The surface this nanobody covers is mostly helical, with a short loop, and mixes hydrophobic side chains with polar and charged ones. It belongs to a DUF484 domain-containing protein from Cereibacter changlensis, and the sequence shown may be a single domain of that protein.

Target: MQDNEEIRDRLRSTLGEIPTALLPLIERHQDNLRLLVETLNRAGHPPDVVRESVRDLMAAHENDILAALDGMESK

Starting nanobody (VHH): QVQLVESGGGLVQAGGSLRLSCAASGSISRIIVTGWYRQAPGKQRELVAAIVSNGYIYYADSVKGRFTISRDNAKNTVYLQMNSLKPGDTAVYYCNLLALGKSRLQLYWGQGTQVTVSS

This is the structural model for those sequences.
């Protein structure tokens, strides 16, 4: 079954080229990741908790990026 | 604005059990992690248990097998079930909540609940 996951894998193989329209979204994601790690470290969370929290936030970022890419493909 | 209210503390004999609750109220956006900390007199605050929104759970070595953290998303409440309590578990227990608002991460702390374990 060829589905959205297979299409996403092909887009990842070409993600060396990031469309300019995505840059503000990516910058926001990087800022959020920096703040997350700094905040959890300051609060004394161990590396395991920090790592899993990052994993959770990255999954949300991936969904944001994929939604943005889907909107661009409708051209 | 988010408020965290801990409850369920009290006096209990060694070997006993208590269940702590951390209820969050107010406008809560994306929760990232909820943690339970404790601070005994003359000691530094230490992380006891944490639950990440993706389901990952952490326990400090001193409480593994005795404490269980859980979450009820419908009530925006996190629990800490404490079994086989020891006098060394005596402390003020605090919950905290890290949430991602629209543009900033925000860390919230509760006021704390006292747990006293007598021998």
């Amino acid at each position: 079954m060829q589905d959205n996951e297979e299409i996403r894998d092909r887009l990842r193989s070409t993600l060396g080229e990031i469309p300019t329209a995505l840059l503000p979204l990516i910058e926001r994601h990087q800022d959020n990741l920096r703040l997350l790690v700094e905040t959890l470290n300051r609060a004394g969370h161990p590396p395991d908790v920090v790592r899993e929290s990052v994993r959770d936030l990255m999954a949300a970022h991936e969904n944001d990026i994929l939604a943005a890419l889907d909107g661009m493909e409708s051209k | 604005q988010v408020q965290l209210v801990e409850s369920g503390g009290g006096l209990v004999q060694a070997g006993g059990s208590l269940r702590l609750s951390c209820a969050a109220s107010g406008s809560i956006s994306r929760i990232i992690v909820t943690g339970w900390y404790r601070q005994a007199p003359g000691k530094q605050r230490e992380l006891v248990a944490a639950i990440v929104s993706n389901g990952y759970i952490y326990y400090a070595d001193s409480v593994k097998g005795r404490f269980t953290i859980s979450r009820d998303n419908a009530k925006n409440t996190v629990y800490l079930q404490m079994n086989s309590l020891k006098p060394g578990d005596t402390a003020v227990y605090y919950c905290n909540l890290l949430a991602l608002g629209k543009s900033r991460l925000q860390l919230y702390w509760g006021q704390g609940t006292q747990v006293t374990v007598s021998s």

All structures here are computed, and each outcome is a forecast of how binding changes rather than a laboratory result. Residues are numbered sequentially along each chain, without an antibody numbering scheme. Substitutions are always in the binder, and each design is compared with the parent, the best sequence up to that point. The first parent is the starting nanobody, which has no reliable modelled placement on the target.

A50R, in CDR2, gives a predicted loss. The binder's position is uncertain with either alanine or arginine, so contacts cannot explain the result.

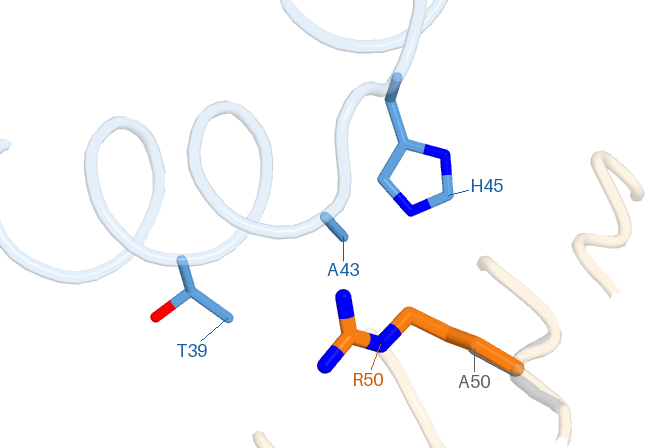
A50R near target T39, A43 and H45, with the old binder overlaid on the new pose, the old side chain gray, the new one orange and target residues blue. Here and below, any dashes link polar atoms that lie close in one sampled model; some don't hold up in repeat predictions, and the text doesn't count them.

With S53Y, also in CDR2, computed binding is about level with the parent. The tyrosine only grazes target D56, so its large ring finds little to do. The starting sequence remains the parent.

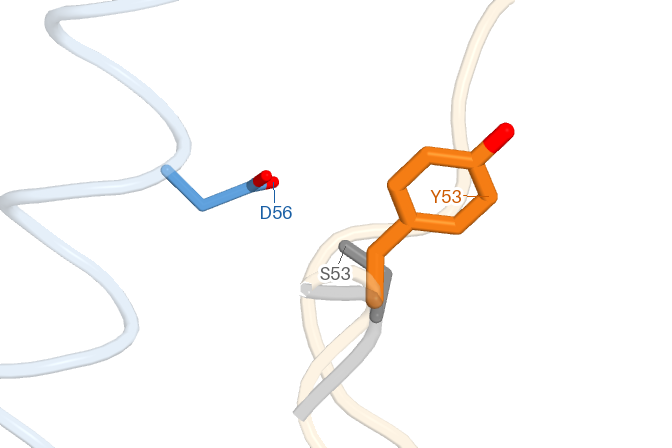
S53Y beside target D56.

V33P, in CDR1, sends computed binding up. Where the valine version has no settled placement, the proline rests against target L36 and L40. Its compact, nonpolar ring suits these leucines, and its restricted backbone may also steady the loop. This design becomes the parent.

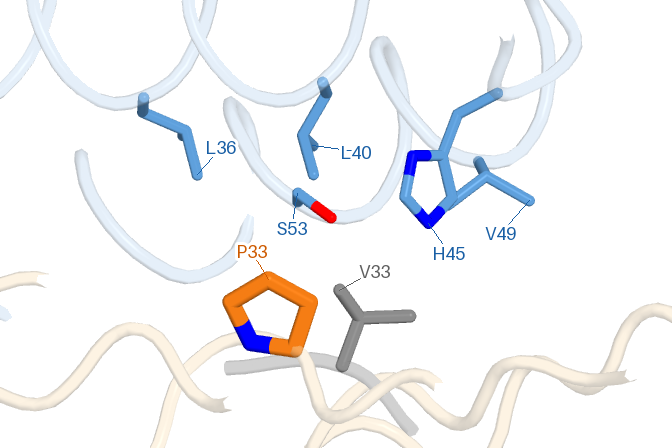
V33P with target L36, L40, H45, V49 and S53.

Y56W, in CDR2, scores below the parent. Both rings lie against target D48, V49 and E52, but only tyrosine hydrogen-bonds to D48. Losing that bond is the likely cost, even though a close approach of like charges, binder R104 and target R28, also disappears.

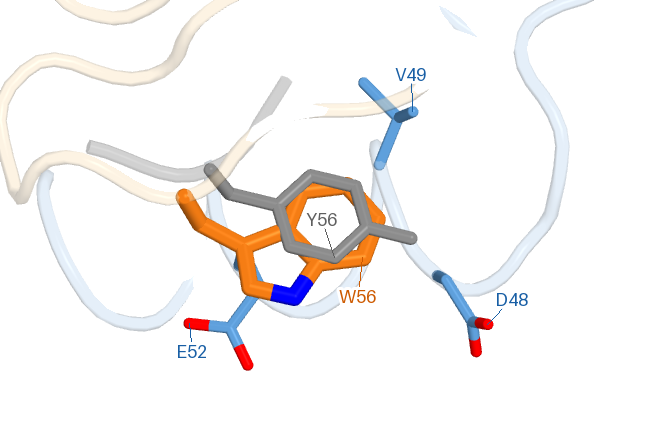
Y56W with target D48, V49 and E52.

For L105I, in CDR3, the predicted effect is neutral. Isoleucine keeps the backbone hydrogen bond to target N32 and the packing on N32 and L35. It misses target L36, and binder P33, L98 and L100 also give up some leucine contacts, so the contacts alone do not explain the tie. L105 stays.

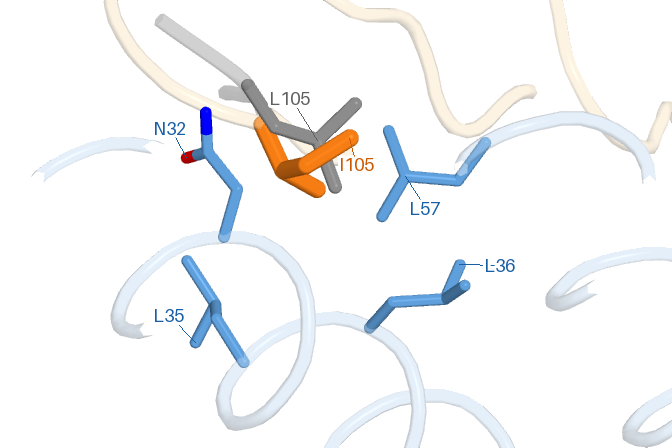
L105I with target N32, L35, L36 and L57.

Computed binding goes down with P33M. The proline's contact with target L36 and L40 gives way to a complex that cannot be modelled reliably. Methionine is nonpolar too, which suggests that shape or backbone rigidity matters here beyond hydrophobicity.

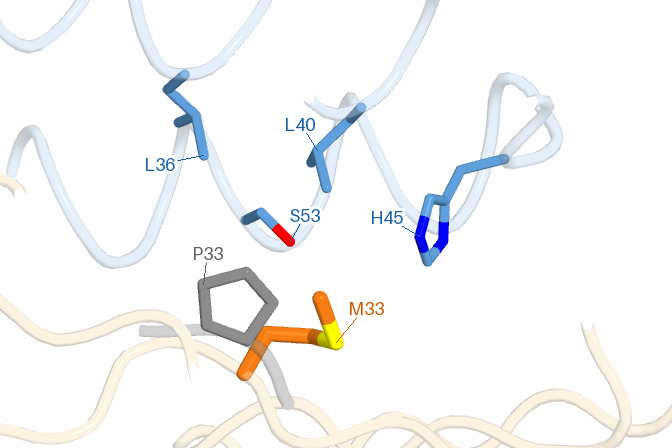
P33M with target L36, L40, H45 and S53.

N54F, in CDR2, is a predicted loss. Asparagine hydrogen-bonds to target E52, whereas phenylalanine leans on target D56 and has no donor to offer either carboxylate. Binder L98 also leaves target L40, and binder L100 leaves target L57, so the cost may reach beyond one bond.

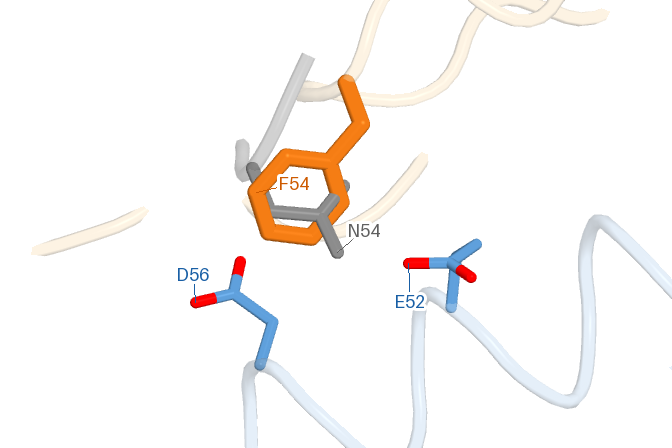
N54F with target E52 and D56.

The predicted effect of V52L, in CDR2, is negative. Leucine keeps the valine's contact with target E52 and adds V49, but binder P33 loses target L40, and binder L98 loses target T39 and L40. The longer side chain may be levering the binder off that patch.

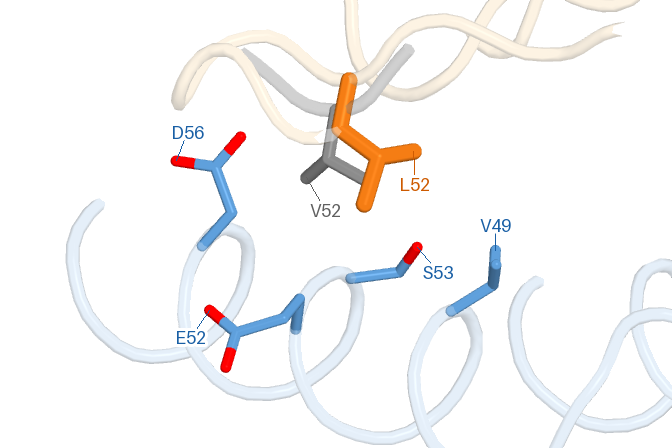
V52L with target V49, E52, S53 and D56.

N54H/L98S, spanning CDR2 and CDR3, scores below the parent. Histidine preserves the hydrogen bond to target E52 and lies against E52 and D56. Binder L98 covers target L35, L36, T39 and L40, while serine just brushes L36. That lost hydrophobic cover is a plausible cause, but neither substitution is tested alone.

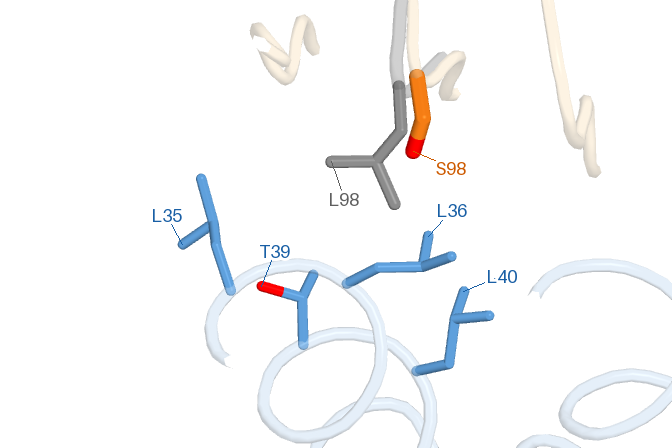
The L98S substitution of N54H/L98S, with target L35, L36, T39 and L40.

V52Q lowers computed binding. Valine sits against target E52, but with glutamine the binder has no dependable placement. Both glutamine and leucine are longer than valine, so room at this position may be limited.

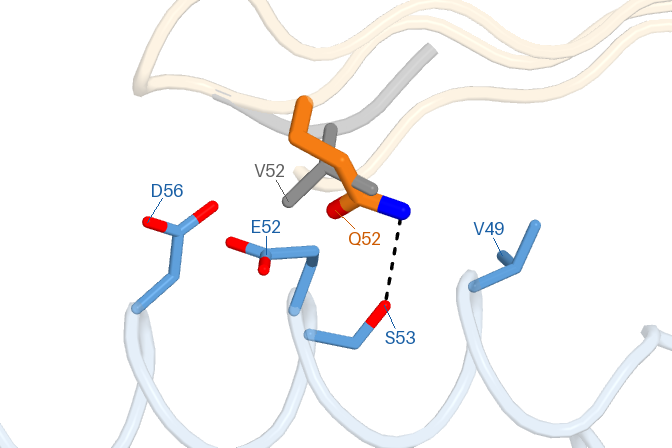
V52Q with target V49, E52, S53 and D56.

N54V/L98S gives a predicted loss. Valine cannot make the asparagine's hydrogen bond to target E52, serine lacks the leucine's bulk for the patch around target L36, and the docking becomes uncertain. The two effects cannot be separated.

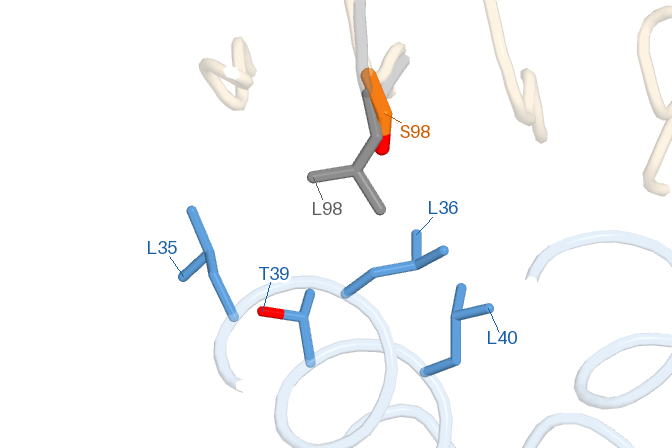
The L98S substitution of N54V/L98S, with target L35, L36, T39 and L40.

For S53G, the predicted effect is positive. Binder S53 hydrogen-bonds to target D56 in the parent, and glycine hardly reaches that residue, but binder P33 picks up a contact with target S53. Glycine may let the loops settle more snugly, outweighing the lost bond. The parent is now V33P/S53G.

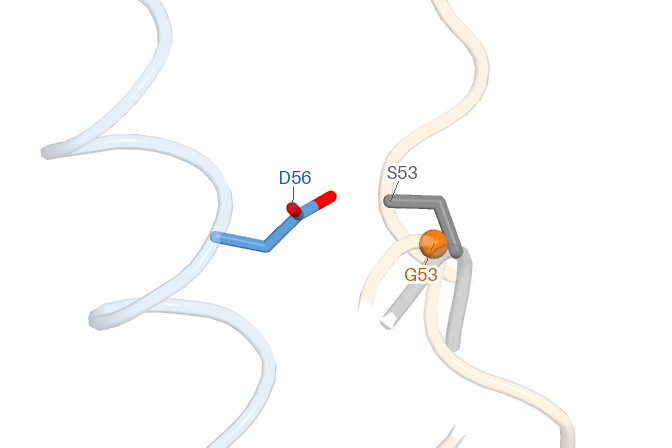
S53G beside target D56.

With R30N, in CDR1, computed binding goes down. Arginine forms a salt bridge with target D56 and lies against A60, while the shorter, neutral asparagine makes no lasting contact. Binder P33 also loses target S53, and binder L105 loses target L35. Both reach and charge probably matter.

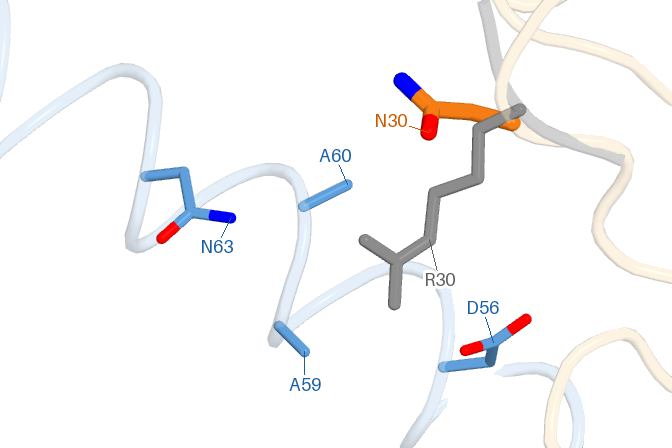
R30N with target D56, A59, A60 and N63.

Y56R produces a large predicted loss. Arginine forms a salt bridge with target D48, but gives up the tyrosine's hydrogen bond and its packing on target D48, V49 and E52. The contact between binder P33 and target S53 goes too. A charge pair apparently cannot replace the ring: tryptophan, which keeps the packing, costs less against its own parent.

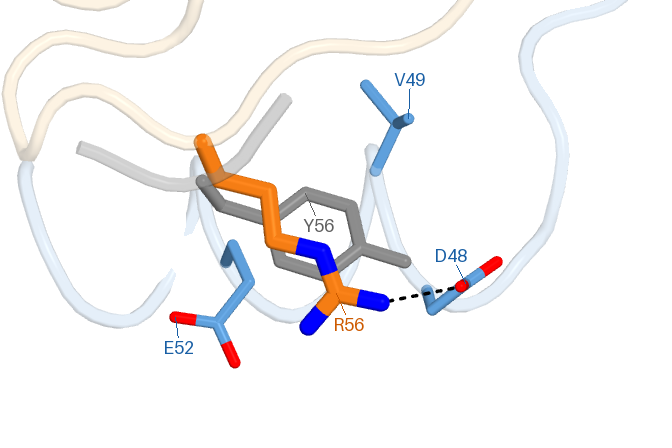
Y56R with target D48, V49 and E52.

L100K, in CDR3, scores far below the parent. Leucine rests on target L57, whereas lysine finds no stable partner. Binder P33 loses target L36 and S53, and framework Y37 loses target A43. Placing a charge against a hydrophobic spot is costly and seems to loosen the wider interface.

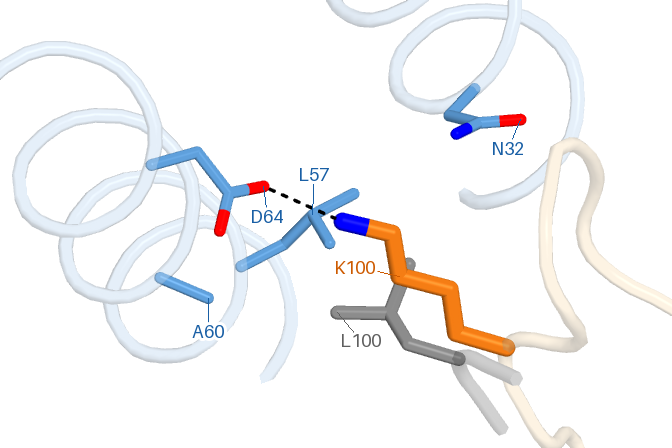
L100K with target N32, L57, A60 and D64.

The predicted effect of R30H is negative. Histidine hydrogen-bonds to target D56, but the salt bridge and the contact with A60 are gone. Binder P33 also leaves target S53, and binder L98 leaves target L35. As with asparagine, a shorter and largely neutral side chain appears to be a poor stand-in for arginine.

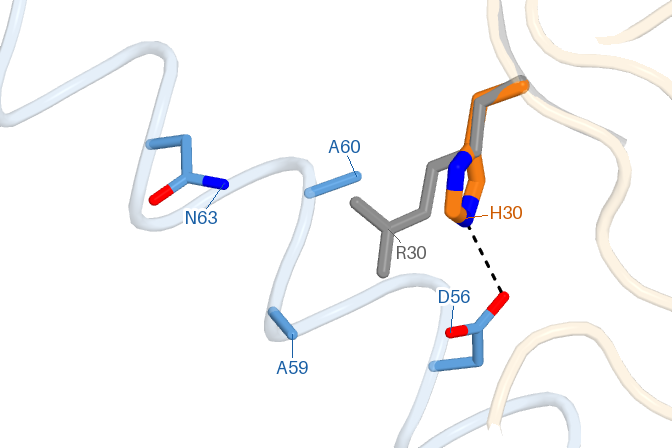
R30H with target D56, A59, A60 and N63.

S103G/L107E, both in CDR3, brings a predicted gain. Binder S103 lies against target R28, hydrogen-bonds to D64 and makes a backbone hydrogen bond to N32. Glycine drops the D64 bond but makes backbone hydrogen bonds to both R28 and N32, perhaps helped by its flexibility. Binder L107 rests on target T39, while glutamate only skims L35 and T39. Binder P33 and V52 also lose target S53, and binder L98 loses target L40. With so many contacts lost, the gain is only partly explained, and neither substitution can be credited alone. Both pass into the new parent.

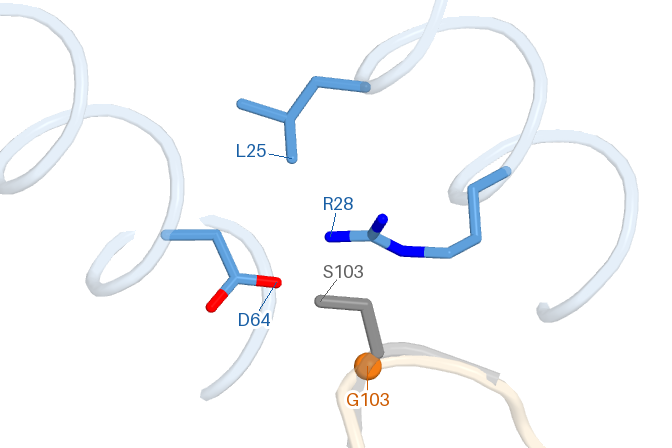
The S103G substitution of S103G/L107E, with target L25, R28 and D64.

P33S takes computed binding down. The small, polar serine abandons target L36 and L40 and makes only glancing contact with target S53. Binder L98 loses target L36 as well, and a new contact between framework Y37 and target H45 does not compensate. This again suggests that proline's nonpolar, rigid ring suits the position.

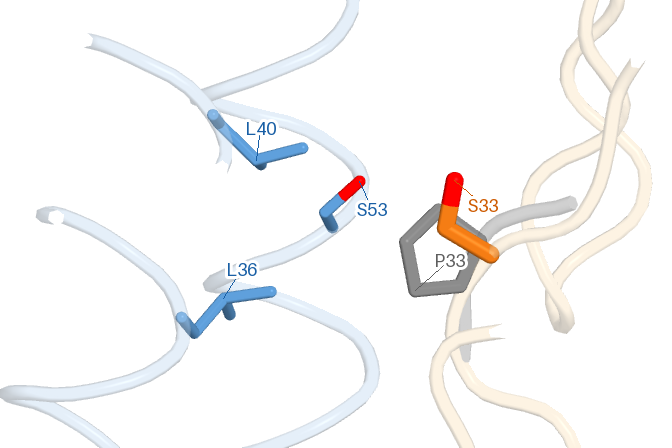
P33S with target L36, L40 and S53.

The best design overall is V33P/S53G/S103G/L107E. Its computed binding is far above that of the starting nanobody, and its interface is modelled with moderate confidence.

Final nanobody: QVQLVESGGGLVQAGGSLRLSCAASGSISRIIPTGWYRQAPGKQRELVAAIVGNGYIYYADSVKGRFTISRDNAKNTVYLQMNSLKPGDTAVYYCNLLALGKGRLQEYWGQGTQVTVSS

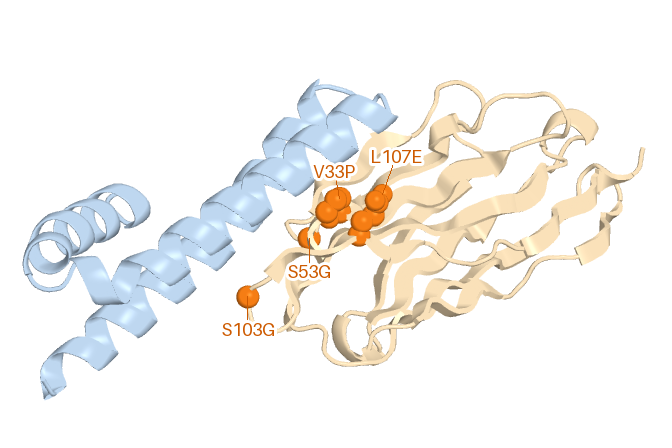
The whole final complex, with the target pale blue, the binder pale orange and the side chains that differ from the start as orange spheres.

The predictions favor nonpolar cover for the target's leucines. Binder P33 sits on L36 and L40, binder L98 on L36 and T39, binder L100 on L57, and binder L105 on L35 and L36. Proline does better than valine, methionine or serine at binder position 33, and isoleucine is tolerated at 105. Lysine at 100 should be avoided, and probably serine at 98, although that is seen only in pairs.

On the target's acidic stretch, the predictions favor particular partners: binder R30 for a salt bridge to D56, binder N54 for a hydrogen bond to E52, and binder Y56 for both ring packing and a hydrogen bond to D48. Positive charge alone is not enough, as Y56R shows. Beside these, CDR2 does best with small residues, valine at 52 and glycine at 53, and longer side chains at 52 are disfavored.

Around target R28 and N32, the favored design uses backbone hydrogen bonds from CDR3, with G103 supported only together with E107. Binder I32, Y37, L47, Y58 and R104 complete the modelled interface, but none is varied, so their best side chains remain unknown.